The target was a MIP18 family-like domain-containing protein from Actinomycetota.

Target sequence: MYQSEHVQADPVELPVVPSAQAPTGGDDSHPLVPEIRDRLLDVIDPDLGVNIIDLGFVRKIAVENRTAILTMTLTSAACPLTGVMEDQIRTELVGDIALVDDFRIDWEWTPAWTPAEISPEGREQLRAIGFTI

Starting minibinder sequence: MDEVLRKYLKRMRDVVRRTGDLERAKEIEKEMFKYMEEKTAGMPPEERRERFRKYPIEANELIAEGRRRERRRRRRRAKKKSQ

Backbone model:
């Protein structure tokens, strides 16, 4: 006869497991972080023509288990472009001369992106095409 | 204006593909952006964006190409050195 009383797995440290062992922010001091950031300079927003680092879309870069973990945001107008951007990031990080085995984007919509997050280099390029910033 | 911008892109392309001098290509790119900002100052912003945004896109793609070429060259040198 089967036992339904033992259906309770032993008490996994549930909050610990989901919260301590859930996907964390990774190691943001990992030696690959600067190299990942450098690769992302080659990911060009197809609408604005500026790389995603200079636009301030990448808030944090970390690594866990050969996976890049990118904390990112976008302008509200850019939300429909997430798939294109993911493909470009895949090309730069996992494609030719791969730096990592995979990546994950943790989208952070709060706080909302603002133009203050654009780098001086990004502002120069956006001014060239008519933005007042 | 378009003729001048195409010349900037041609110069960048030549530098990236013939010499690999990425720092020179970045200098040319900054000159192009400065030229664009100065020459379009009197143009309505939306018109500037619609007419000219393709040039920064292409310029930044050339920089990215140059960086990829440099990575491949370093990889080949590292393999050759390890033999």
């Amino acid at each position: 006869m089967y036992q339904s009383e033992h259906v309770q797995a032993d008490p996994v440290e549930l909050p610990v497991v989901p919260s301590a062992q859930a996907p964390t922010g990774g190691d943001d001091s990992h030696p690959l972080v600067p190299e990942i950031r450098d690769r992302l300079l080659d990911v060009i927003d197809p609408d604005l023509g500026v790389n995603i680092i200079d636009l301030g879309f990448v808030r944090k870069i970390a690594v866990e288990n050969r996976t890049a973990i990118l904390t990112m945001t976008l302008t509200s107008a850019a939300c429909p472009l997430t798939g294109v951007m993911e493909d470009q990031i895949r090309t730069e990080l996992v494609g030719d001369i791969a730096l990592v085995d995979d990546f994950r984007i943790d989208w952070e919509w709060t706080p909302a992106w603002t133009p203050a997050e654009i780098s001086p280099e990004g502002r120069e390029q956006l001014r060239a095409i008519g933005f007042t910033i | 204006m378009d003729e001048v911008l195409r010349k900037y892109l041609k110069r960048m392309r030549d530098v990236v593909r013939r010499t690999g001098d990425l720092e020179r290509a970045k200098e040319i790119e900054k000159e192009m952006f400065k030229y664009m900002e100065e020459k379009t100052a009197g143009m309505p912003p939306e018109e500037r964006r619609e007419r000219f945004r393709k040039y920064p896109i292409e310029a930044n793609e050339l920089i990215a190409e140059g960086r990829r070429r440099e990575r491949r060259r370093r990889r080949r040198r590292a393999k050759k050195k390890s033999q």

All structures and effects described here were computed by comparing predicted interfaces, and none was measured.

Following F33L+R53K+I57L, the target was predicted to be bound better than by the starting design, and this mutant became the working design. In the binder's second helix, L33 lay against target Q125 and A128, as the phenylalanine had. In its third helix, L57 kept the contact with target G49, while K53 settled against target I129, which the arginine had only grazed. Binder E29 also gained a hydrogen bond to target Q125. The fit may have become closer, but no single edit could be credited.

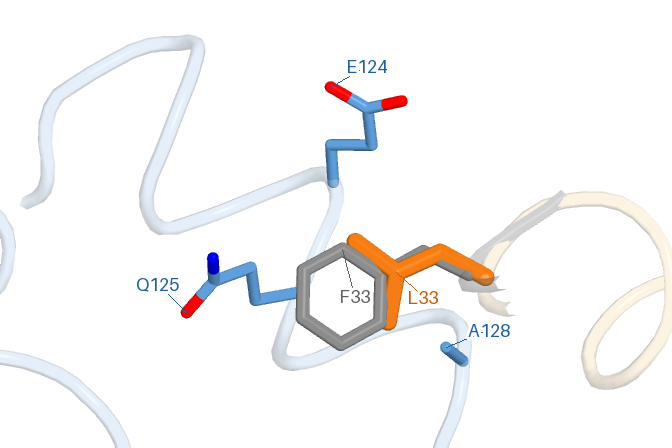
The F33L edit beside target E124, Q125 and A128, with the old side chain in gray, the new one in orange and target residues in blue. The close-ups each come from a single predicted structure, whose polar contacts are dashed; the text counts only contacts that most of the models share.

Following E61D, the binder was expected to bind more weakly, and E61 was retained. The edit shortened an acidic side chain in the third helix by one methylene. Both residues merely brushed target I44, so the contacts did not explain the loss. Aspartate's lower helix propensity may have contributed.

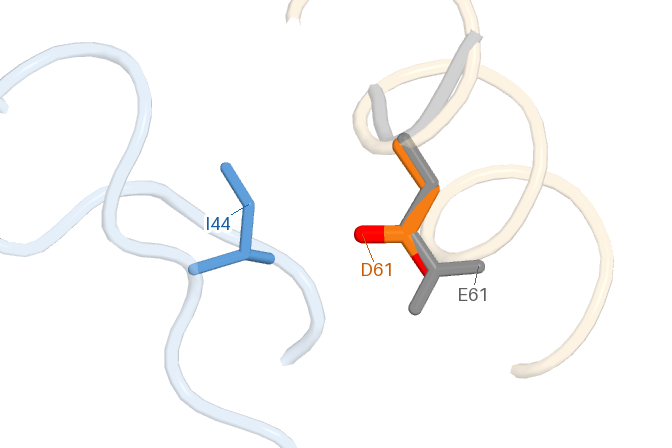
The E61D edit near target I44.

The mutant E29F+F52L gave a predicted gain in affinity and became the working design. In the second helix, F29 replaced a hydrogen bond to target Q125 with packing against the same residue. In the third, L52 rested on target I129, which F52 had scarcely reached, while binder R49 and K53 ceased to pack there. Nonpolar cover of this target helix may have been worth more than the lost polar contact.

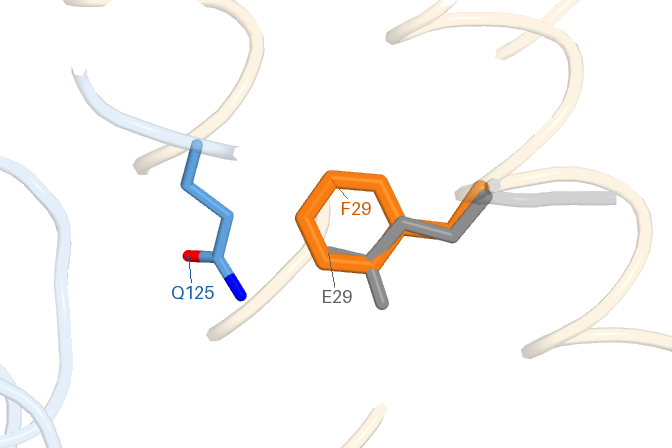
The E29F edit beside target Q125.

For R72K, the model indicated essentially unaltered binding, and the edit was not carried forward. R72, toward the end of the third helix, had formed a salt bridge with target D96. Lysine kept the charge but made only marginal contact with that residue and target I97, suggesting that the bridge contributed little.

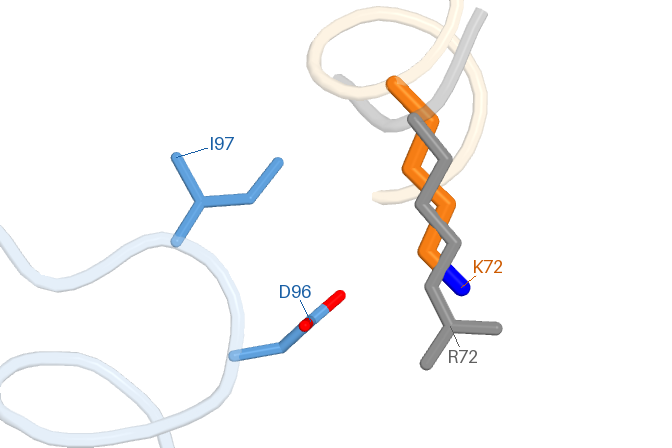
The R72K edit near target D96 and I97.

When R67Y was compared with the working design, its predicted binding was judged far worse. From the third helix, R67 had formed salt bridges with target D38 and D42, packed against D42 and donated a hydrogen bond to the D38 backbone. Tyrosine held no lasting contact, and the binder adopted a different pose. A long, cationic side chain therefore appeared to anchor the binder on this acidic helix.

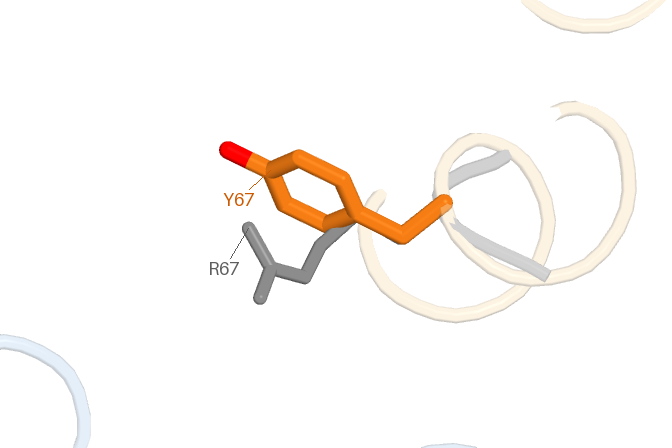
The R67Y edit, with the old binder superimposed on the new pose and no target residue near enough to be drawn.

As far as predicted binding went, L33F+L57R was detrimental. F33 still met target Q125 and A128 but lacked the leucine's contact with E124. R57 stayed against target G49 and reached P46 in the same loop, hydrogen bonding to its backbone. Elsewhere, binder K30 lost its salt bridge to target E124, and binder M36 and L52 came away from target A128 and I129, respectively. The larger residues may have loosened the fit along that helix, and neither was kept.

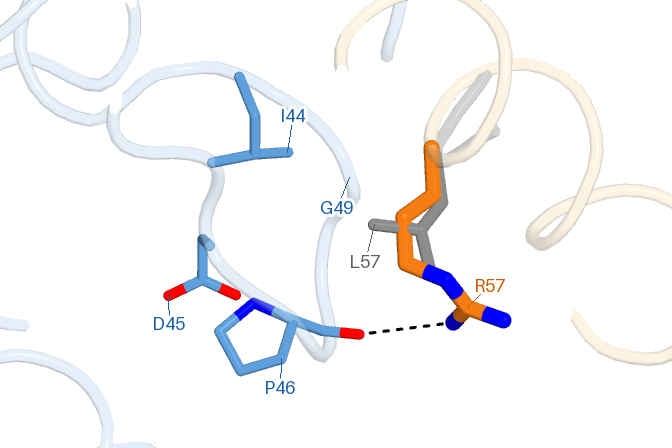
The L57R edit beside target I44, D45, P46 and G49.

Following N60W+R71Y+R72H, the target was predicted to be bound far less well than by the working design, and the binder could not be placed reliably. All three edits lay in the third helix. N60 had rested against target I44 and hydrogen bonded to Q125 and the G49 backbone, while R71 had formed salt bridges with target D42 and E92. Tryptophan could have been too bulky for the asparagine's site, and tyrosine lacked the arginine's charge. R72H also removed the arginine that paired with target D96, though R72K had suggested this mattered little.

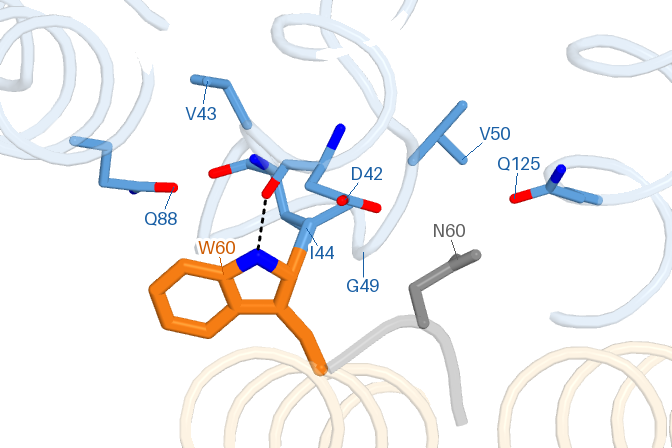
The N60W edit, with target residues including I44, G49, V50 and Q125.

With P56L, the binder was expected to bind more strongly, and the edit entered the working design. Proline, within the third helix, had touched only target I129, whereas leucine also reached G49 and Q125, spanning a target loop and helix. Binder L57 gained contact with target I44, and binder R48 and R68 gained hydrogen bonds to the backbones of target A128 and D42, respectively. Leucine probably filled the space better, and restoring a backbone NH may also have steadied the helix.

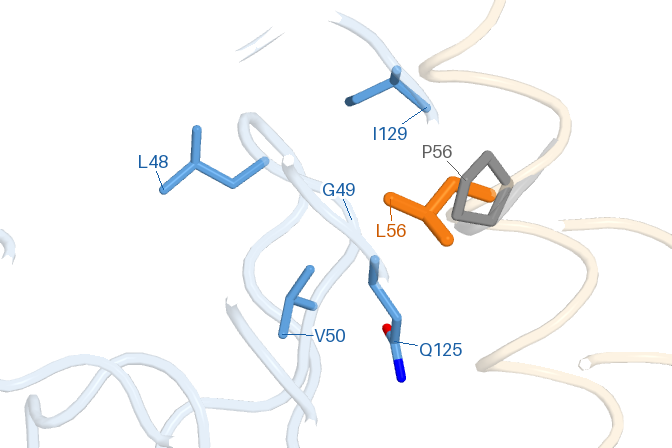
The P56L edit among target L48, G49, V50, Q125 and I129.

The mutant R67V showed a large predicted loss of affinity and was discarded. Valine touched target D38 and L41 but could reproduce neither the arginine's salt bridges nor its hydrogen bond. Farther away, binder R48 and R49 lost hydrogen bonds to the backbones of target R127 and G130, respectively. As with tyrosine, an uncharged residue seemed unable to hold this acidic patch.

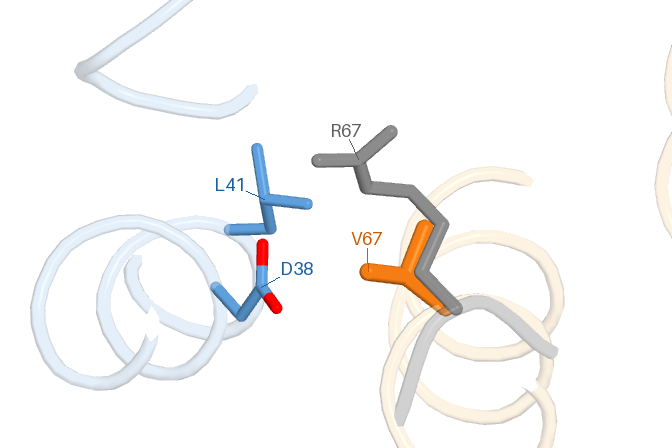
The R67V edit near target D38 and L41, with the old binder superimposed on the new pose.

For F29E+R48F+N60W, the model indicated severely impaired binding and found no dependable placement. The edits removed the ring lying on target Q125, the third-helix arginine that hydrogen bonded to the backbones of target R127 and A128, and the asparagine linking target G49 and Q125. N60W was common to both mutants that could not be placed, which cast suspicion on it, but it was never tested alone.

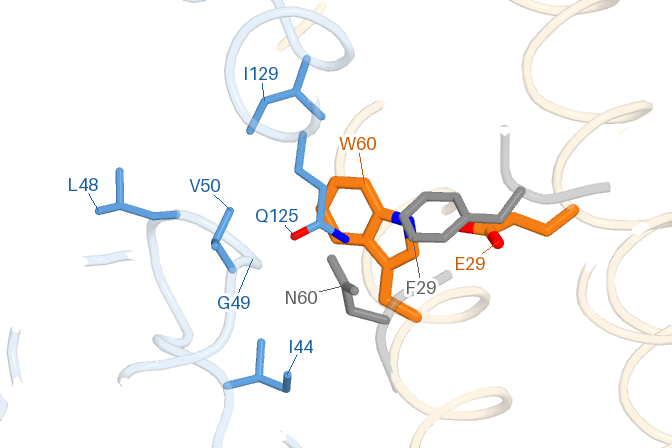
The N60W and F29E edits, with target residues including I44, G49, Q125 and I129.

Set against the working design, L56M+R67L was judged worse in predicted binding. M56 retained target G49 and Q125 but lost I129, and L67 touched only target L41. Binder R68 switched its salt bridge from target E92 to D42, and binder R71 picked up the hydrogen bond to the target D38 backbone. This partial compensation might explain why the loss was smaller than with tyrosine or valine at position 67.

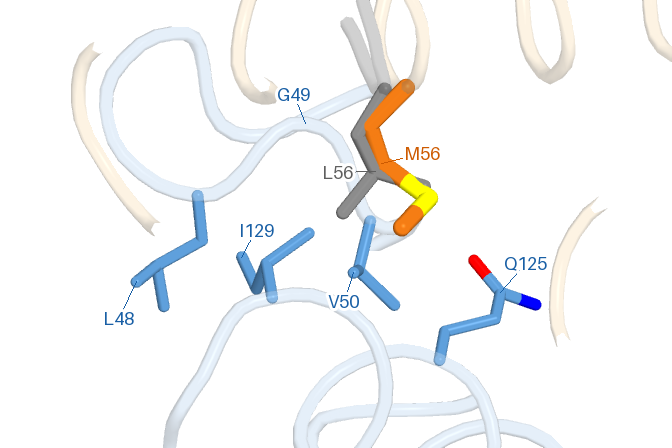
The L56M edit among target L48, G49, V50, Q125 and I129.

In terms of predicted binding, R72L was neutral, and the arginine stayed. Leucine gave up the salt bridge with target D96 and leaned on the neighbouring I97 instead. Together with R72K, this suggested that the position did not depend on a particular interaction with this target loop.

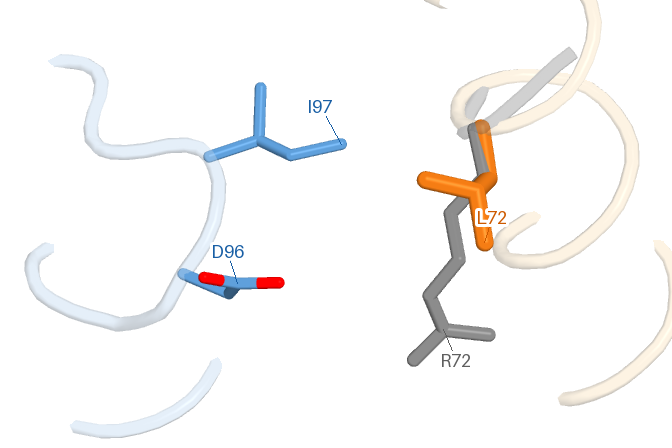
The R72L edit beside target D96 and I97.

Following F29A+R49E+R71F, the target was expected to be bound far worse than by the working design. Alanine was too short to maintain contact with target Q125. E49, in the third helix, preserved the main-chain hydrogen bond to target I129 and the packing against F131, but lost hold of G130. F71 lay against target I97, without the arginine's salt bridges to D42 and E92, and binder R67 lost its bridge to target D38. Removing positive charge opposite an acidic surface was a plausible cause, although the edits could not be separated.

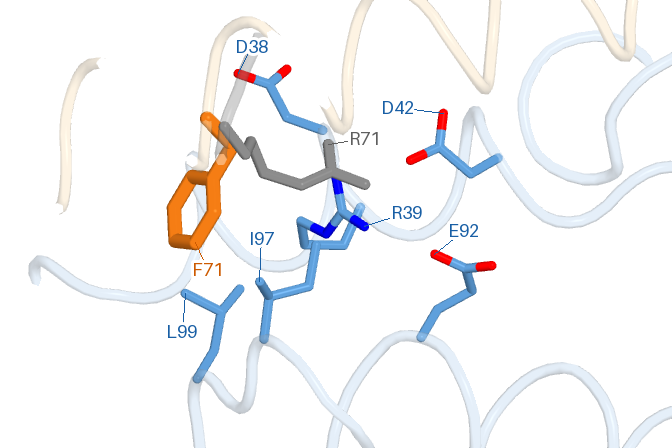
The R71F edit, with target residues including D38, R39, D42, E92 and I97.

With R67W+R71Q+R72F, the binder was predicted to bind far more weakly. W67 touched only target L41, Q71 lay against target D38 and hydrogen bonded to it, and F72 found no stable partner. Binder R68 again moved its salt bridge from target E92 to D42. Neutral contacts apparently could not replace the charge pairing of R67 and R71.

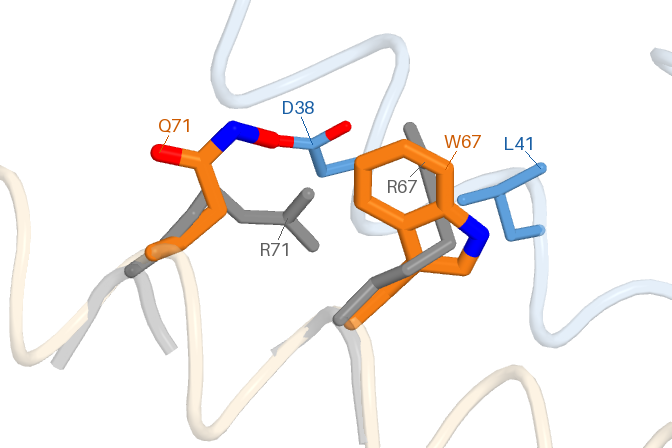
The R71Q and R67W edits near target D38 and L41, with the old binder superimposed on the new pose.

The mutant K30E+R75E had about the same predicted affinity as the working design and was not adopted. In the second helix, E30 placed a like charge near target E124, where lysine had formed a salt bridge. Late in the third helix, E75 lost the bridge to target D96 but still lay against I97, which binder R72 now also touched. Tolerance of these charge reversals suggested that the outlying bridges mattered little, perhaps because they were exposed to water.

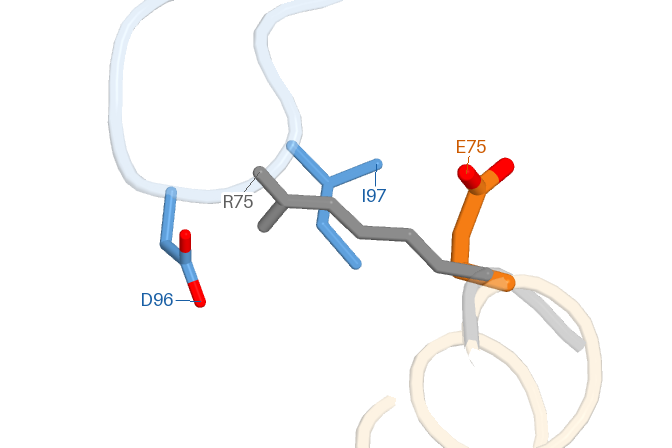
The R75E edit beside target D96 and I97.

For L57I, the model indicated no appreciable change in binding, and leucine was retained. Isoleucine kept the contact with target G49 but not I44, while binder K53 left target D47 and binder R68 lost its hydrogen bond to the target D42 backbone. Either aliphatic isomer appeared adequate, hinting that the first mutant had owed its gain to its other edits, though the background had since changed.

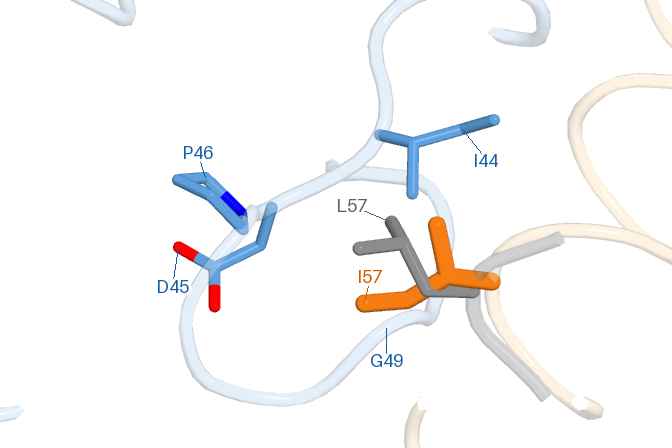
The L57I edit beside target I44, D45, P46 and G49.

Compared with the working design, L52G+N60Y was judged to have poorer predicted binding. Glycine all but lost contact with target I129. Y60 spread across target I44, G49, V50, N51 and Q125, hydrogen bonding to N51 and Q125 but no longer to the G49 backbone. Binder R48 and R49 also lost hydrogen bonds to the backbones of target R127, A128 and G130. An aromatic ring could thus be accommodated at position 60, but its broader contacts did not rescue the mutant, possibly because glycine left a gap and weakened the helix.

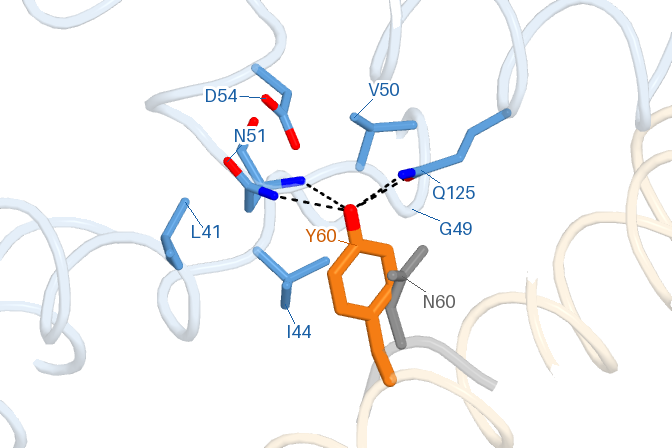
The N60Y edit, with target residues including I44, G49, V50, N51 and Q125.

As for predicted binding, F29L+A64Y was unfavourable, and it was not kept. L29 only skimmed target Q125, which the phenylalanine had covered. Y64, in the third helix, rested on target D42 as alanine had, gaining no new partner, while binder R68 lost its hydrogen bond to that residue's backbone. Either reduced packing at position 29 or crowding at position 64 could have been responsible.

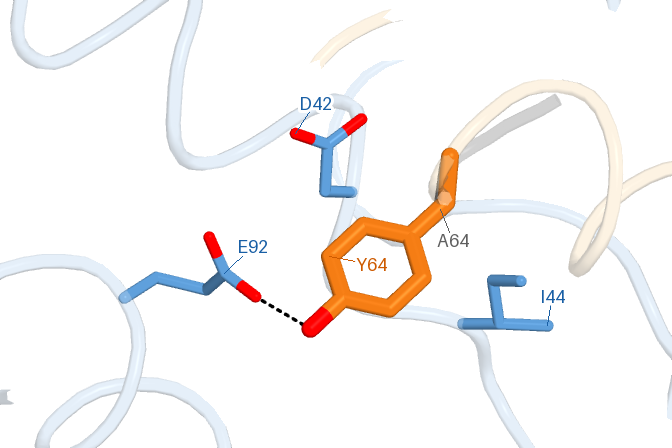
The A64Y edit near target D42, I44 and E92.

The best design overall was therefore the one reached with P56L. It carried E29F+F33L+F52L+R53K+P56L+I57L and was predicted to bind far better than the starting design, with a confidently modelled interface.

Final sequence: MDEVLRKYLKRMRDVVRRTGDLERAKEIFKEMLKYMEEKTAGMPPEERRERLKKYLLEANELIAEGRRRERRRRRRRAKKKSQ

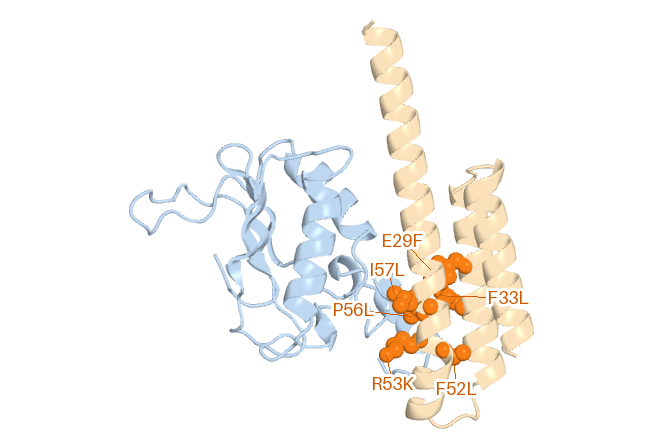
The final complex, with the target in pale blue, the binder in pale orange and the side chains that differ from the start as orange spheres.

Taken together, the predictions favoured a binder that combined nonpolar packing with focused positive charge. Against the target helix bearing Q125, A128 and I129, they favoured phenylalanine at binder position 29 and leucine at 33, 52 and 56, with only the benefit of L56 established in isolation. Either leucine or isoleucine served at 57, beside target G49. Against target D38, D42 and E92, they favoured arginine at 67 and, on evidence from combined edits only, at 71. With the same caveat, they favoured keeping the backbone hydrogen bonds made by binder R48, R49 and N60. Binder positions 30, 72 and 75 were comparatively permissive. The predictions argued against uncharged replacements for R67 and aspartate at 61 and, less directly, against aromatic residues at 60, 64 or 71 and smaller residues in place of F29 or L52.